The target was a YbbR-like domain-containing protein from Bacteria candidate phyla, possibly one domain of a longer chain. The binder was a nanobody.

Target: MIALFRHWELKGAALVLATALWVFVTTSEKGEVVLSAPVELDALPPGLEVVGERPESVDVQLHGLRALLARLGPEQVRARVSLAGVRPGEVVLRLLPEHIVVPPGITVLRVSPSRVRLVVRPSGSSRLEGVPEGSRT

Starting design: QVQLVESGGGLVQAGGTLKLSCAASGSGLNIYLRAWYRQAPGKQRELVASITSGDTIEYADSVKGRFTISKDNAENTLYLRMNSLKPEDTAVYYCKALIPEGFIAWIFWGQGTQVTVSS

Structure prediction before any mutation:
């Protein structure tokens, strides 16, 4: 009776250990994903505007713990592109992995396309309209 | 549970032909076979050929006109026919697949198959 009972205890311990190991392995697994990240344009100089065709998103390849990657949502991954110092005309900006904002623990492997073409124009100082009192419409 | 198995590699003389196959297995998932990559010793993995779900095909410039990518949806198999092989084509060839899951798509790689082109 004790020997039979010990067999169940050993089988139970083995099941618990196997389950714990399985959970540890599956939660420690790493993976790679691709997703579409929105492009945010920052630091546009005053008096300039971006016109014409521009990409709204880029494809980003990420690496990290599978559990972290599986929880990613659209708000957590963004491509930030600085327009500081740009001049009017056609501008080609290079997107690097460091320009991609990601949660901690996730590595950016690739960004595609790696170059973004924009057209920048002066907004025009003459676009200011006088607003006389009592005629705001 | 998802397995990609490449086959068809080997040793071949320059100017020869090989046909690589990538078979995908794994039930309950939409597995999209997308691309062949290669990695020569001491080099980074590079794209060789890709095919989208809309059947748009792209090739690396170094293989254009010599390699042909195709797929068989009934057999869930991706092919790469390599003609006019050169010693610089020597590498391990990997199959790439995507499994979409909402906002993300998981990337899976095969084990790789060695292609060696002797001069």

Residues are numbered sequentially along each chain, not by an antibody scheme. No laboratory measurement was made: the structures were computed, and each effect was called from a structure prediction model's own assessment of the interface.

In its predicted pose, the starting design leaned on the target mainly through CDR3. Binder A105 and I107 formed backbone-to-backbone hydrogen bonds with target V34 and E32, laying the loop alongside a target strand. Around them, binder L98 covered V34, F103 lay against L35, L72, G73 and P74, and I104 contacted V33 and L35. Binder W106 sat against V33, R66, L69 and A70, while I107 also covered E32, V33 and Q61. Just past the loop, framework W109 hydrogen-bonded to E32. This design was the first baseline.

## Variant 1: F103->H + A105->L

Both substitutions fell in CDR3. F103 made broad contact with target L35, L72, G73 and P74, whereas A105 contributed its backbone hydrogen bond to V34.

As far as binding the target goes, F103->H + A105->L was predicted to be detrimental, and the baseline stayed as it was. H103 kept G73 and P74 and hydrogen-bonded to the backbone of L72, but lost L35. L105 kept the backbone bond and added side-chain contact with V34. Elsewhere, I107 gained V34, L98 lost it, and I104 lost L35. That weaker hydrophobic contact by I104 may have contributed.

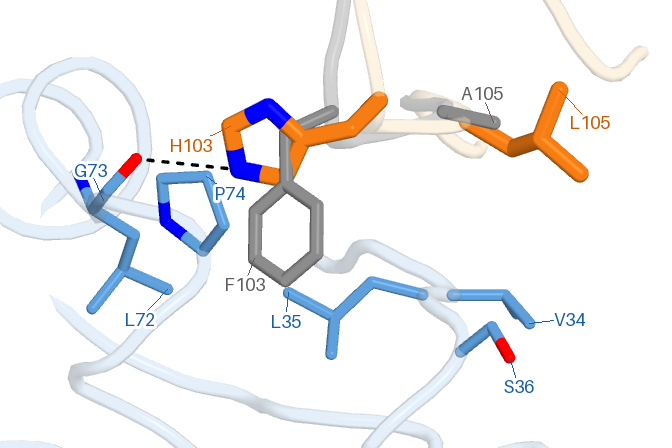
Close-up of F103->H and A105->L near target V34, L35, S36, L72, G73 and P74, with the old side chains gray, the new ones orange and the target's residues blue. In every panel, a dashed line is a polar contact in that particular model; only those that persist from model to model count as bonds in the text.

## Variant 2: L98->G + F103->Y + I107->L

All three positions lie in CDR3. L98 touched target V34, F103 covered the L35 to P74 patch, and I107 combined its backbone bond to E32 with contacts to E32, V33 and Q61.

What happened to predicted binding with L98->G + F103->Y + I107->L was that it went up, and all three substitutions entered the baseline. G98 had no lasting target contact. Y103 kept L35, G73 and P74 and hydrogen-bonded to the backbone of S36. L107 kept its predecessor's contacts and added V34, a fuller hydrophobic contact that plausibly helped. Binder R34 now touched V34 and paired with the opposite charge of D59, and L47 reached R110, while W109 lost its bond to E32. The combination does not show which substitution mattered.

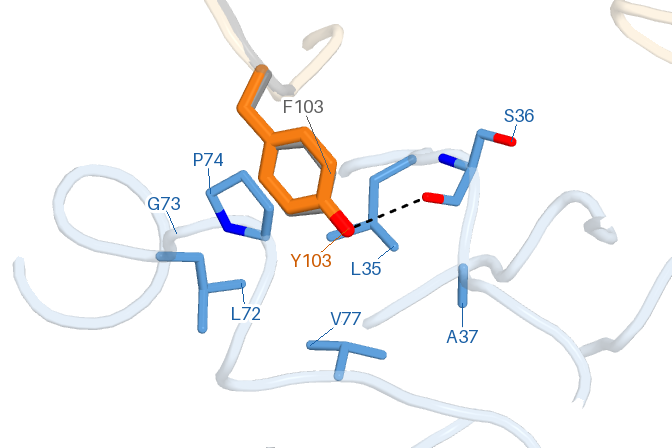
Close-up of F103->Y, with target L35, S36, A37, L72, G73, P74 and V77.

## Variant 3: R34->K + S53->T + L107->I

R34, in CDR1, touched target V34 and formed a salt bridge with D59. S53, in CDR2, hydrogen-bonded to D59 through both backbone and side chain. L107, in CDR3, held E32 by its backbone and covered E32, V33, V34 and Q61.

Set against the baseline, R34->K + S53->T + L107->I came out worse in the prediction and was not carried forward. K34 made no stable contact, though T53 and I107 preserved the contacts of the residues they replaced. Binder K96 lost its salt bridge with E32, and I104 lost L35. Losing the charge pairing at E32 may have contributed, but the three substitutions cannot be separated.

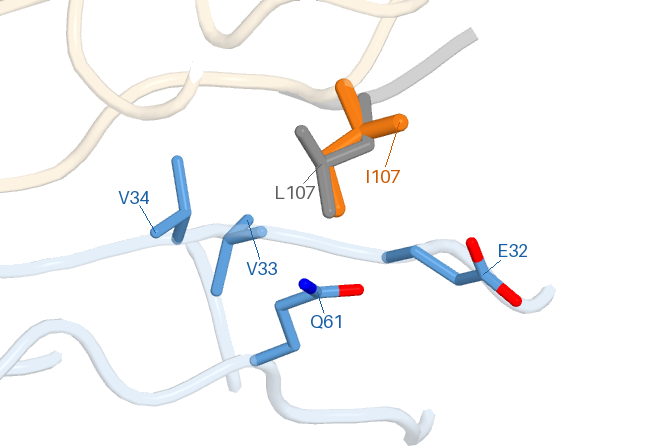
Close-up of L107->I, with target E32, V33, V34 and Q61.

## Variant 4: Y103->H + A105->K + W106->F

These CDR3 neighbors did different jobs. Y103 touched target L35, G73 and P74 and bonded to the backbone of S36; A105 held V34 by its backbone; W106 rested on V33, R66, L69 and A70.

As regards binding the target, Y103->H + A105->K + W106->F was predicted to be detrimental, leaving the baseline unchanged. H103 lost L35 and exchanged the S36 bond for one to the backbone of L72. K105 kept the backbone bond and also touched V34. F106 reached the same residues as tryptophan, but K96 lost its hydrogen bond to Q61. Phenylalanine's smaller aromatic surface may have filled the W106 site less well.

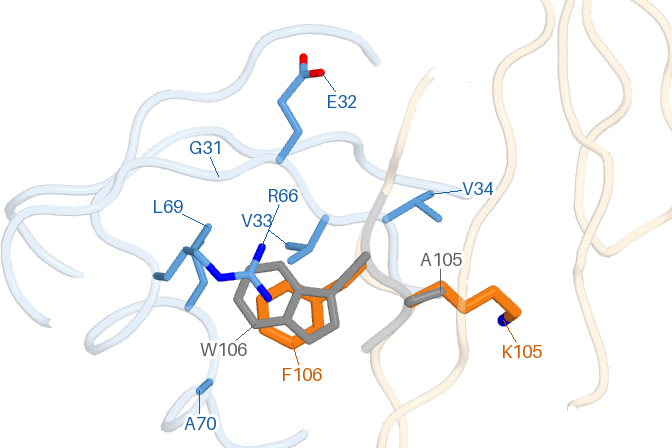
Close-up of W106->F and A105->K, with target G31, E32, V33, V34, R66, L69 and A70.

## Variant 5: E58->L + I104->A

E58, in CDR2, lay against target P113, and its side chain hydrogen-bonded to both the backbone and side chain of S114. I104, in CDR3, covered V33 and L35.

With E58->L + I104->A, predicted binding went down sharply, and the baseline was retained. L58 touched S112 and P113 but lost the hydrogen bonds to S114. A104 still met V33 and L35, though with a much smaller side chain. Leucine's inability to replace glutamate's polar contacts is a likely contributor, but the alanine may also have mattered.

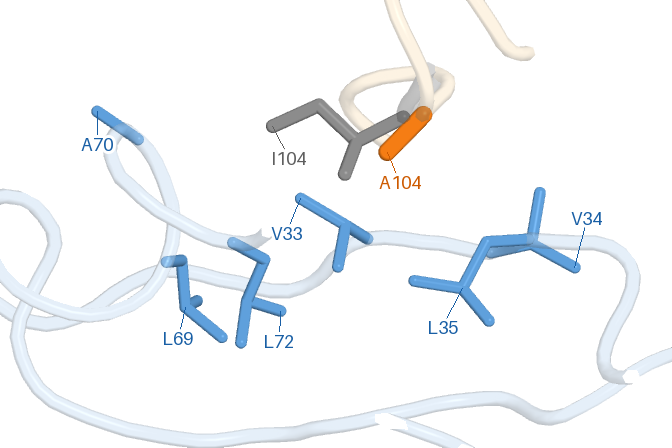
Close-up of I104->A, with target V33, V34, L35, L69, A70 and L72.

## Variant 6: T52->S + L107->K

T52, in CDR2, rested against target S112. L107 made its backbone bond to E32 and covered E32, V33, V34 and Q61.

Compared with the baseline, T52->S + L107->K was predicted to be far worse and was set aside. The model did not settle on a trustworthy placement, so the new contacts cannot be read. Placing lysine's charge beside V33 and V34 is a plausible cost, although T52->S was changed at the same time.

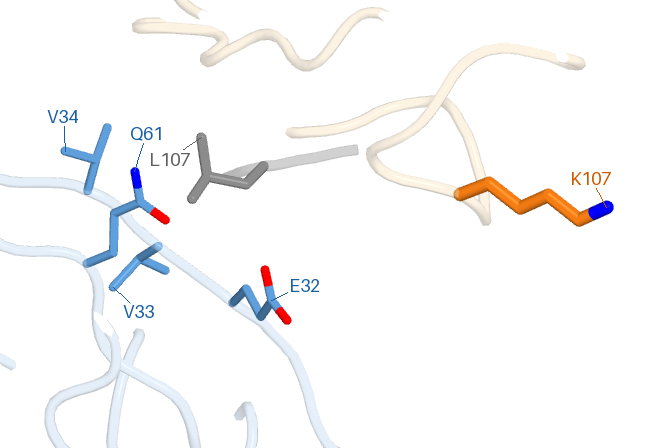
Close-up of L107->K, laid onto the earlier design's pose, with target E32, V33, V34 and Q61.

## Variant 7: I104->W + L107->Y

Both CDR3 residues supplied hydrophobic contact: I104 to target V33 and L35, and L107 to V33 and V34, alongside its contacts with E32 and Q61.

For binding to the target, I104->W + L107->Y was predicted to be strongly detrimental, so neither substitution was kept. The binder's placement was again too uncertain for contacts to be assigned. Both new side chains are considerably larger, and crowding is a reasonable suspicion.

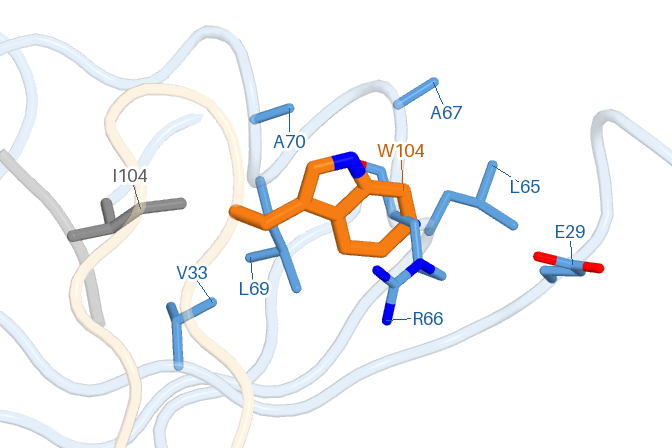
Close-up of I104->W, laid onto the earlier design's pose, with target E29, V33, L65, R66, A67, L69 and A70.

## Variant 8: R34->L + Y103->R

R34, in CDR1, touched target V34 and paired with D59. Y103, in CDR3, covered L35, G73 and P74 and bonded to the backbone of S36.

What happened to predicted binding with R34->L + Y103->R was that it went up, and both substitutions joined the baseline. Yet L34 made only marginal contact with Q61, and R103 kept only P74. The visible contacts were fewer, so they do not explain the gain.

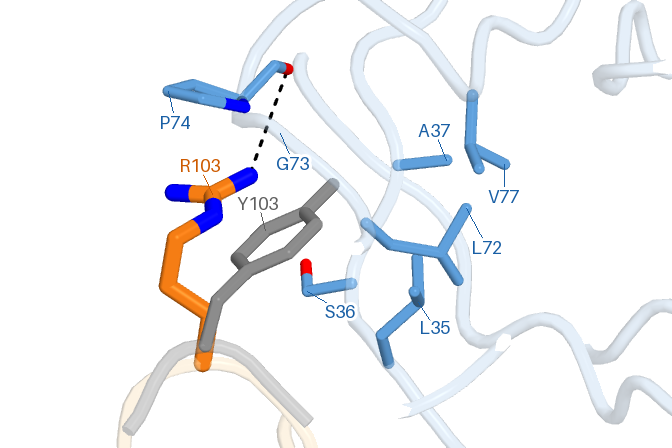
Close-up of Y103->R, with target L35, S36, A37, L72, G73, P74 and V77.

## Variant 9: R103->G + L107->K

R103 touched target P74. L107 still held E32 by its backbone and covered E32, V33, V34 and Q61.

Measured against the new baseline, R103->G + L107->K was predicted to be far worse, and the baseline stood. No dependable placement emerged. As before, lysine's charge among hydrophobic neighbors is a plausible problem, but the glycine's share is unknown.

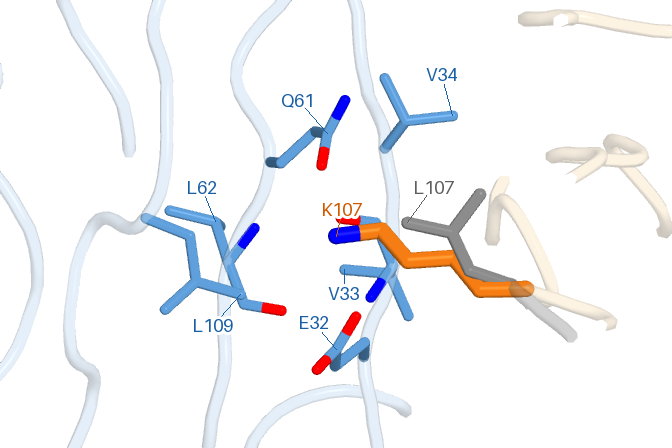
Close-up of L107->K, laid onto the earlier design's pose, with target E32, V33, V34, Q61, L62 and L109.

## Variant 10: S50->R + E58->R

Both residues belong to CDR2. S50 only grazed target S112, while E58 touched P113 and S114 and used its side chain to hydrogen-bond with S114, backbone and side chain alike.

As far as binding goes, S50->R + E58->R was predicted to be highly detrimental and was dropped. R50 lay against target R110, and R58 found no lasting contact. Binder Y32 lost V34 and its hydrogen bond to D59, and L47 lost R110. Repulsion between the like charges of R50 and R110 probably contributed.

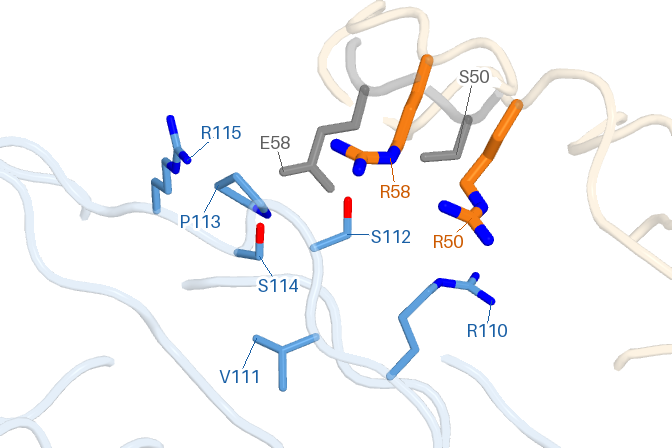
Close-up of E58->R and S50->R, with target R110, V111, S112, P113, S114 and R115.

## Variant 11: I104->L + A105->L + W106->F

These consecutive CDR3 residues formed the loop's central contacts: I104 with target V33 and L35, A105 with V34 through its backbone, and W106 with V33, R66, L69 and A70.

With I104->L + A105->L + W106->F, predicted binding fell steeply, and the baseline remained. The modelled placement was unreliable, so no contact explains the drop, nor can it be assigned to one substitution.

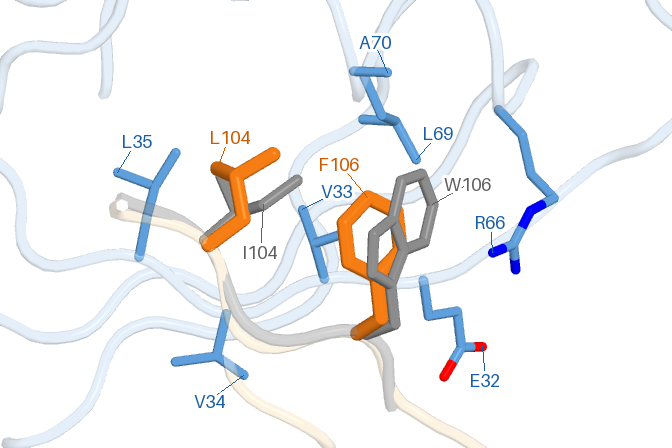
Close-up of W106->F and I104->L, with target E32, V33, V34, L35, R66, L69 and A70.

## Variant 12: L34->E + T56->S

L34, in CDR1, had only a fringe contact with target Q61. T56, in CDR2, rested on P113.

Against the baseline, L34->E + T56->S was predicted to be roughly equivalent, so it was not adopted. E34 hydrogen-bonded to Q61 and formed a salt bridge with R110, while S56 kept P113. The contacts alone do not show why these additions brought no clear gain.

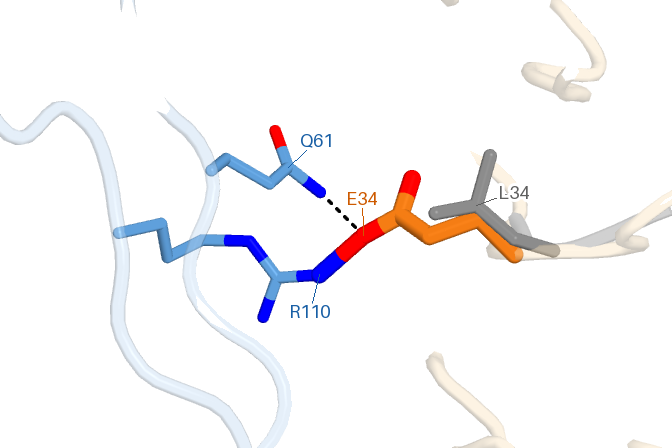
Close-up of L34->E, with target Q61 and R110.

## Variant 13: T56->S + L107->I

T56 rested on target P113, and L107 combined its backbone bond to E32 with contacts to E32, V33, V34 and Q61.

In terms of binding the target, T56->S + L107->I was predicted to be detrimental, and the baseline held. S56 lost steady contact. I107 kept the backbone bond but lost V34; Y32 lost its bond to D59, and K96 its salt bridge with E32. Isoleucine's different shape may have suited this site less well than leucine's.

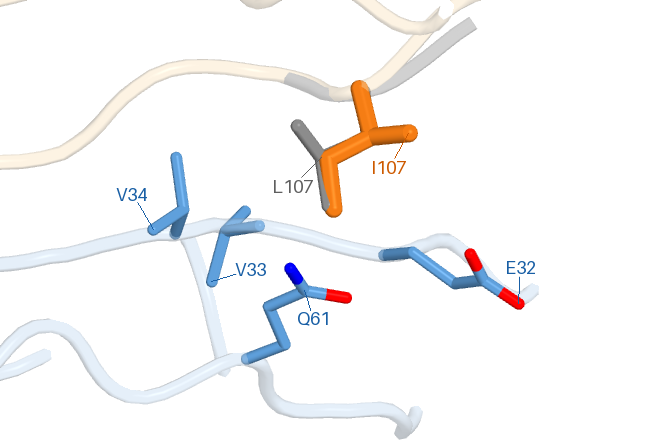
Close-up of L107->I, with target E32, V33, V34 and Q61.

## Variant 14: L34->M + E58->D

L34 barely met target Q61, whereas E58 touched P113 and S114 and hydrogen-bonded to S114 through its side chain.

With L34->M + E58->D, predicted binding went down, so the baseline was unchanged. M34 gained contact with V34, but D58 hardly reached S114. Aspartate keeps the negative charge on a shorter side chain, and that lost reach is a plausible reason.

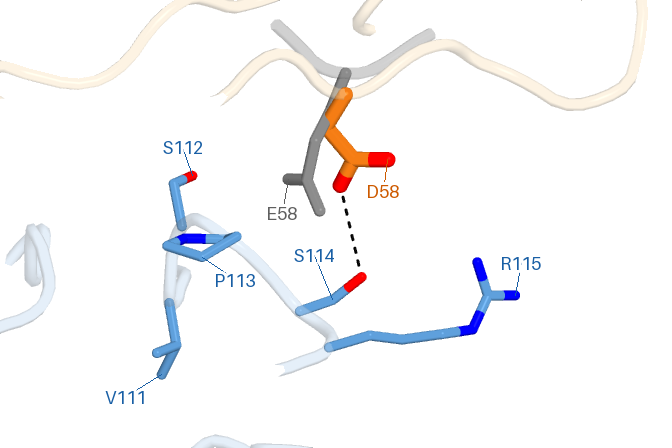
Close-up of E58->D, with target V111, S112, P113, S114 and R115.

## Variant 15: T52->D + S53->N

In CDR2, T52 touched target S112, and S53 bonded to D59 through both backbone and side chain.

Relative to the baseline, T52->D + S53->N was predicted to be about equal and was not carried forward. D52 touched D59 and S112 and hydrogen-bonded to S112. N53 kept only the backbone bond, and E58 lost its packing against S114. D52's new bond may have been offset by its like charge near D59.

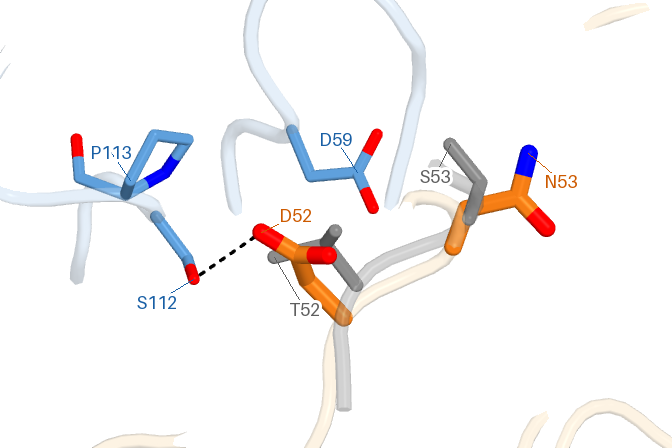
Close-up of T52->D and S53->N, with target D59, S112 and P113.

## Variant 16: S53->H + T56->M + L107->S

S53 bonded to target D59 through backbone and side chain, T56 rested on P113, and L107 covered E32, V33, V34 and Q61 besides its backbone bond to E32.

For target binding, S53->H + T56->M + L107->S was predicted to be severely detrimental, and the baseline stayed. H53 kept only the backbone bond, and M56 had no stable contact. S107 retained the backbone pairing and added a side-chain bond to the backbone of E32, but lost the hydrophobic contacts. Y37 gained a bond to Q61 and T52 touched D59, while Y32 lost V34 and D59. Small, polar serine probably could not replace leucine's hydrophobic surface.

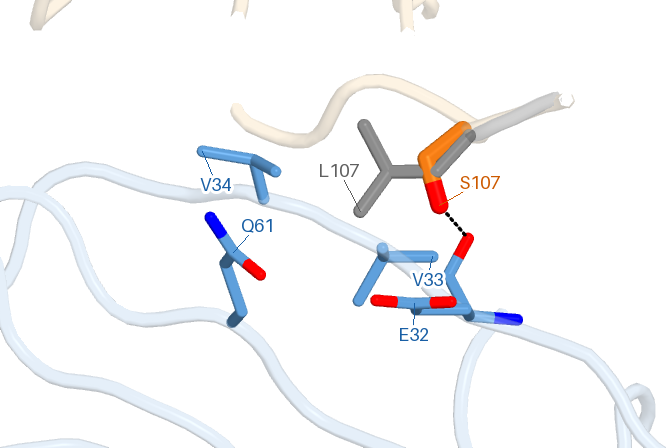
Close-up of L107->S, with target E32, V33, V34 and Q61.

## Variant 17: E58->D + W106->F + L107->I

E58 anchored to target S114 and touched P113; W106 covered V33, R66, L69 and A70; L107 spanned E32, V33, V34 and Q61.

What happened to predicted binding with E58->D + W106->F + L107->I was that it dropped heavily, and the baseline was kept. Without a reliable placement, the contacts offer no explanation, and the substitutions' effects cannot be separated.

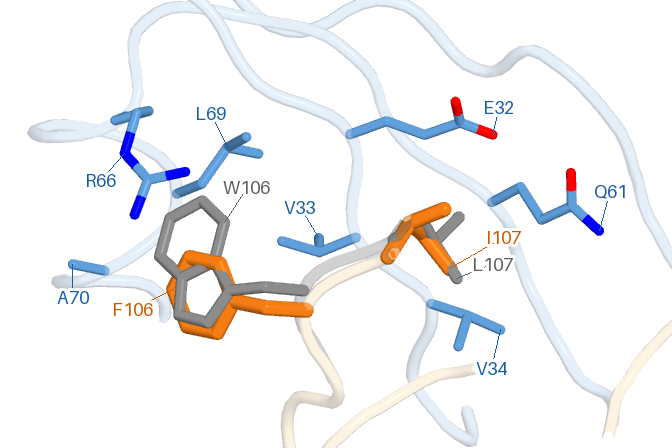
Close-up of L107->I and W106->F, with target E32, V33, V34, Q61, R66, L69 and A70.

## The resulting design

The best design was the one reached with R34->L + Y103->R. Relative to the start, it carried R34->L, L98->G, F103->R and I107->L, and its binding was predicted to be far better. Whether it binds in reality is unknown.

Final design: QVQLVESGGGLVQAGGTLKLSCAASGSGLNIYLLAWYRQAPGKQRELVASITSGDTIEYADSVKGRFTISKDNAENTLYLRMNSLKPEDTAVYYCKAGIPEGRIAWLFWGQGTQVTVSS

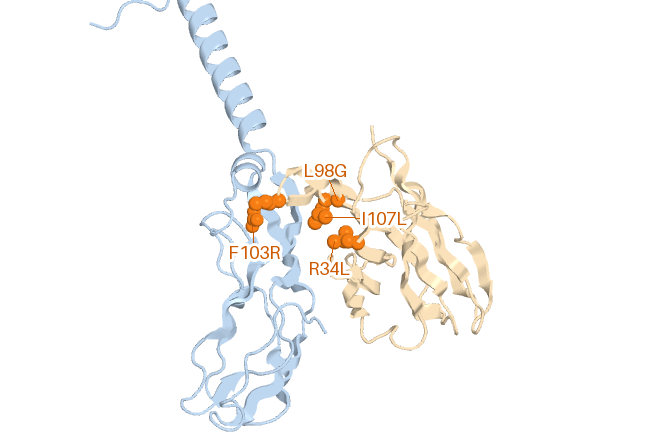
The whole final complex, with the target pale blue, the binder pale orange and the side chains that differ from the start shown as orange spheres.

## What this target wants from a binder

The predictions favor a CDR3 that runs along the target's E32 to L35 strand, with hydrophobic side chains covering its valines and leucine. Position 107 favors leucine: isoleucine, lysine, tyrosine and serine all appeared in weaker variants, though always with other substitutions. Position 104 favors isoleucine over alanine, leucine or tryptophan, and position 106 favors tryptophan over phenylalanine, with the same caution. A105 is best left small, with its backbone bonded to V34; leucine and lysine there brought no demonstrated benefit.

In CDR2, position 58 favors glutamate, long enough and polar enough to hold S114. Leucine, arginine and aspartate all accompanied losses. Arginine at position 50 is best avoided near the target's R110. Positions 52, 53 and 56 tolerated some polar substitutions in particular combinations, but not in every one.

Positions 34 and 103 are less clear. Leucine at 34 and arginine at 103 arrived together in the best design despite sparse contacts, and glutamate at 34 was about as good alongside T56->S. Histidine at 103 appeared only in weaker variants. Elsewhere, K96 opposite E32 and Y32 beside D59 are worth preserving, since several weaker variants lost one or the other.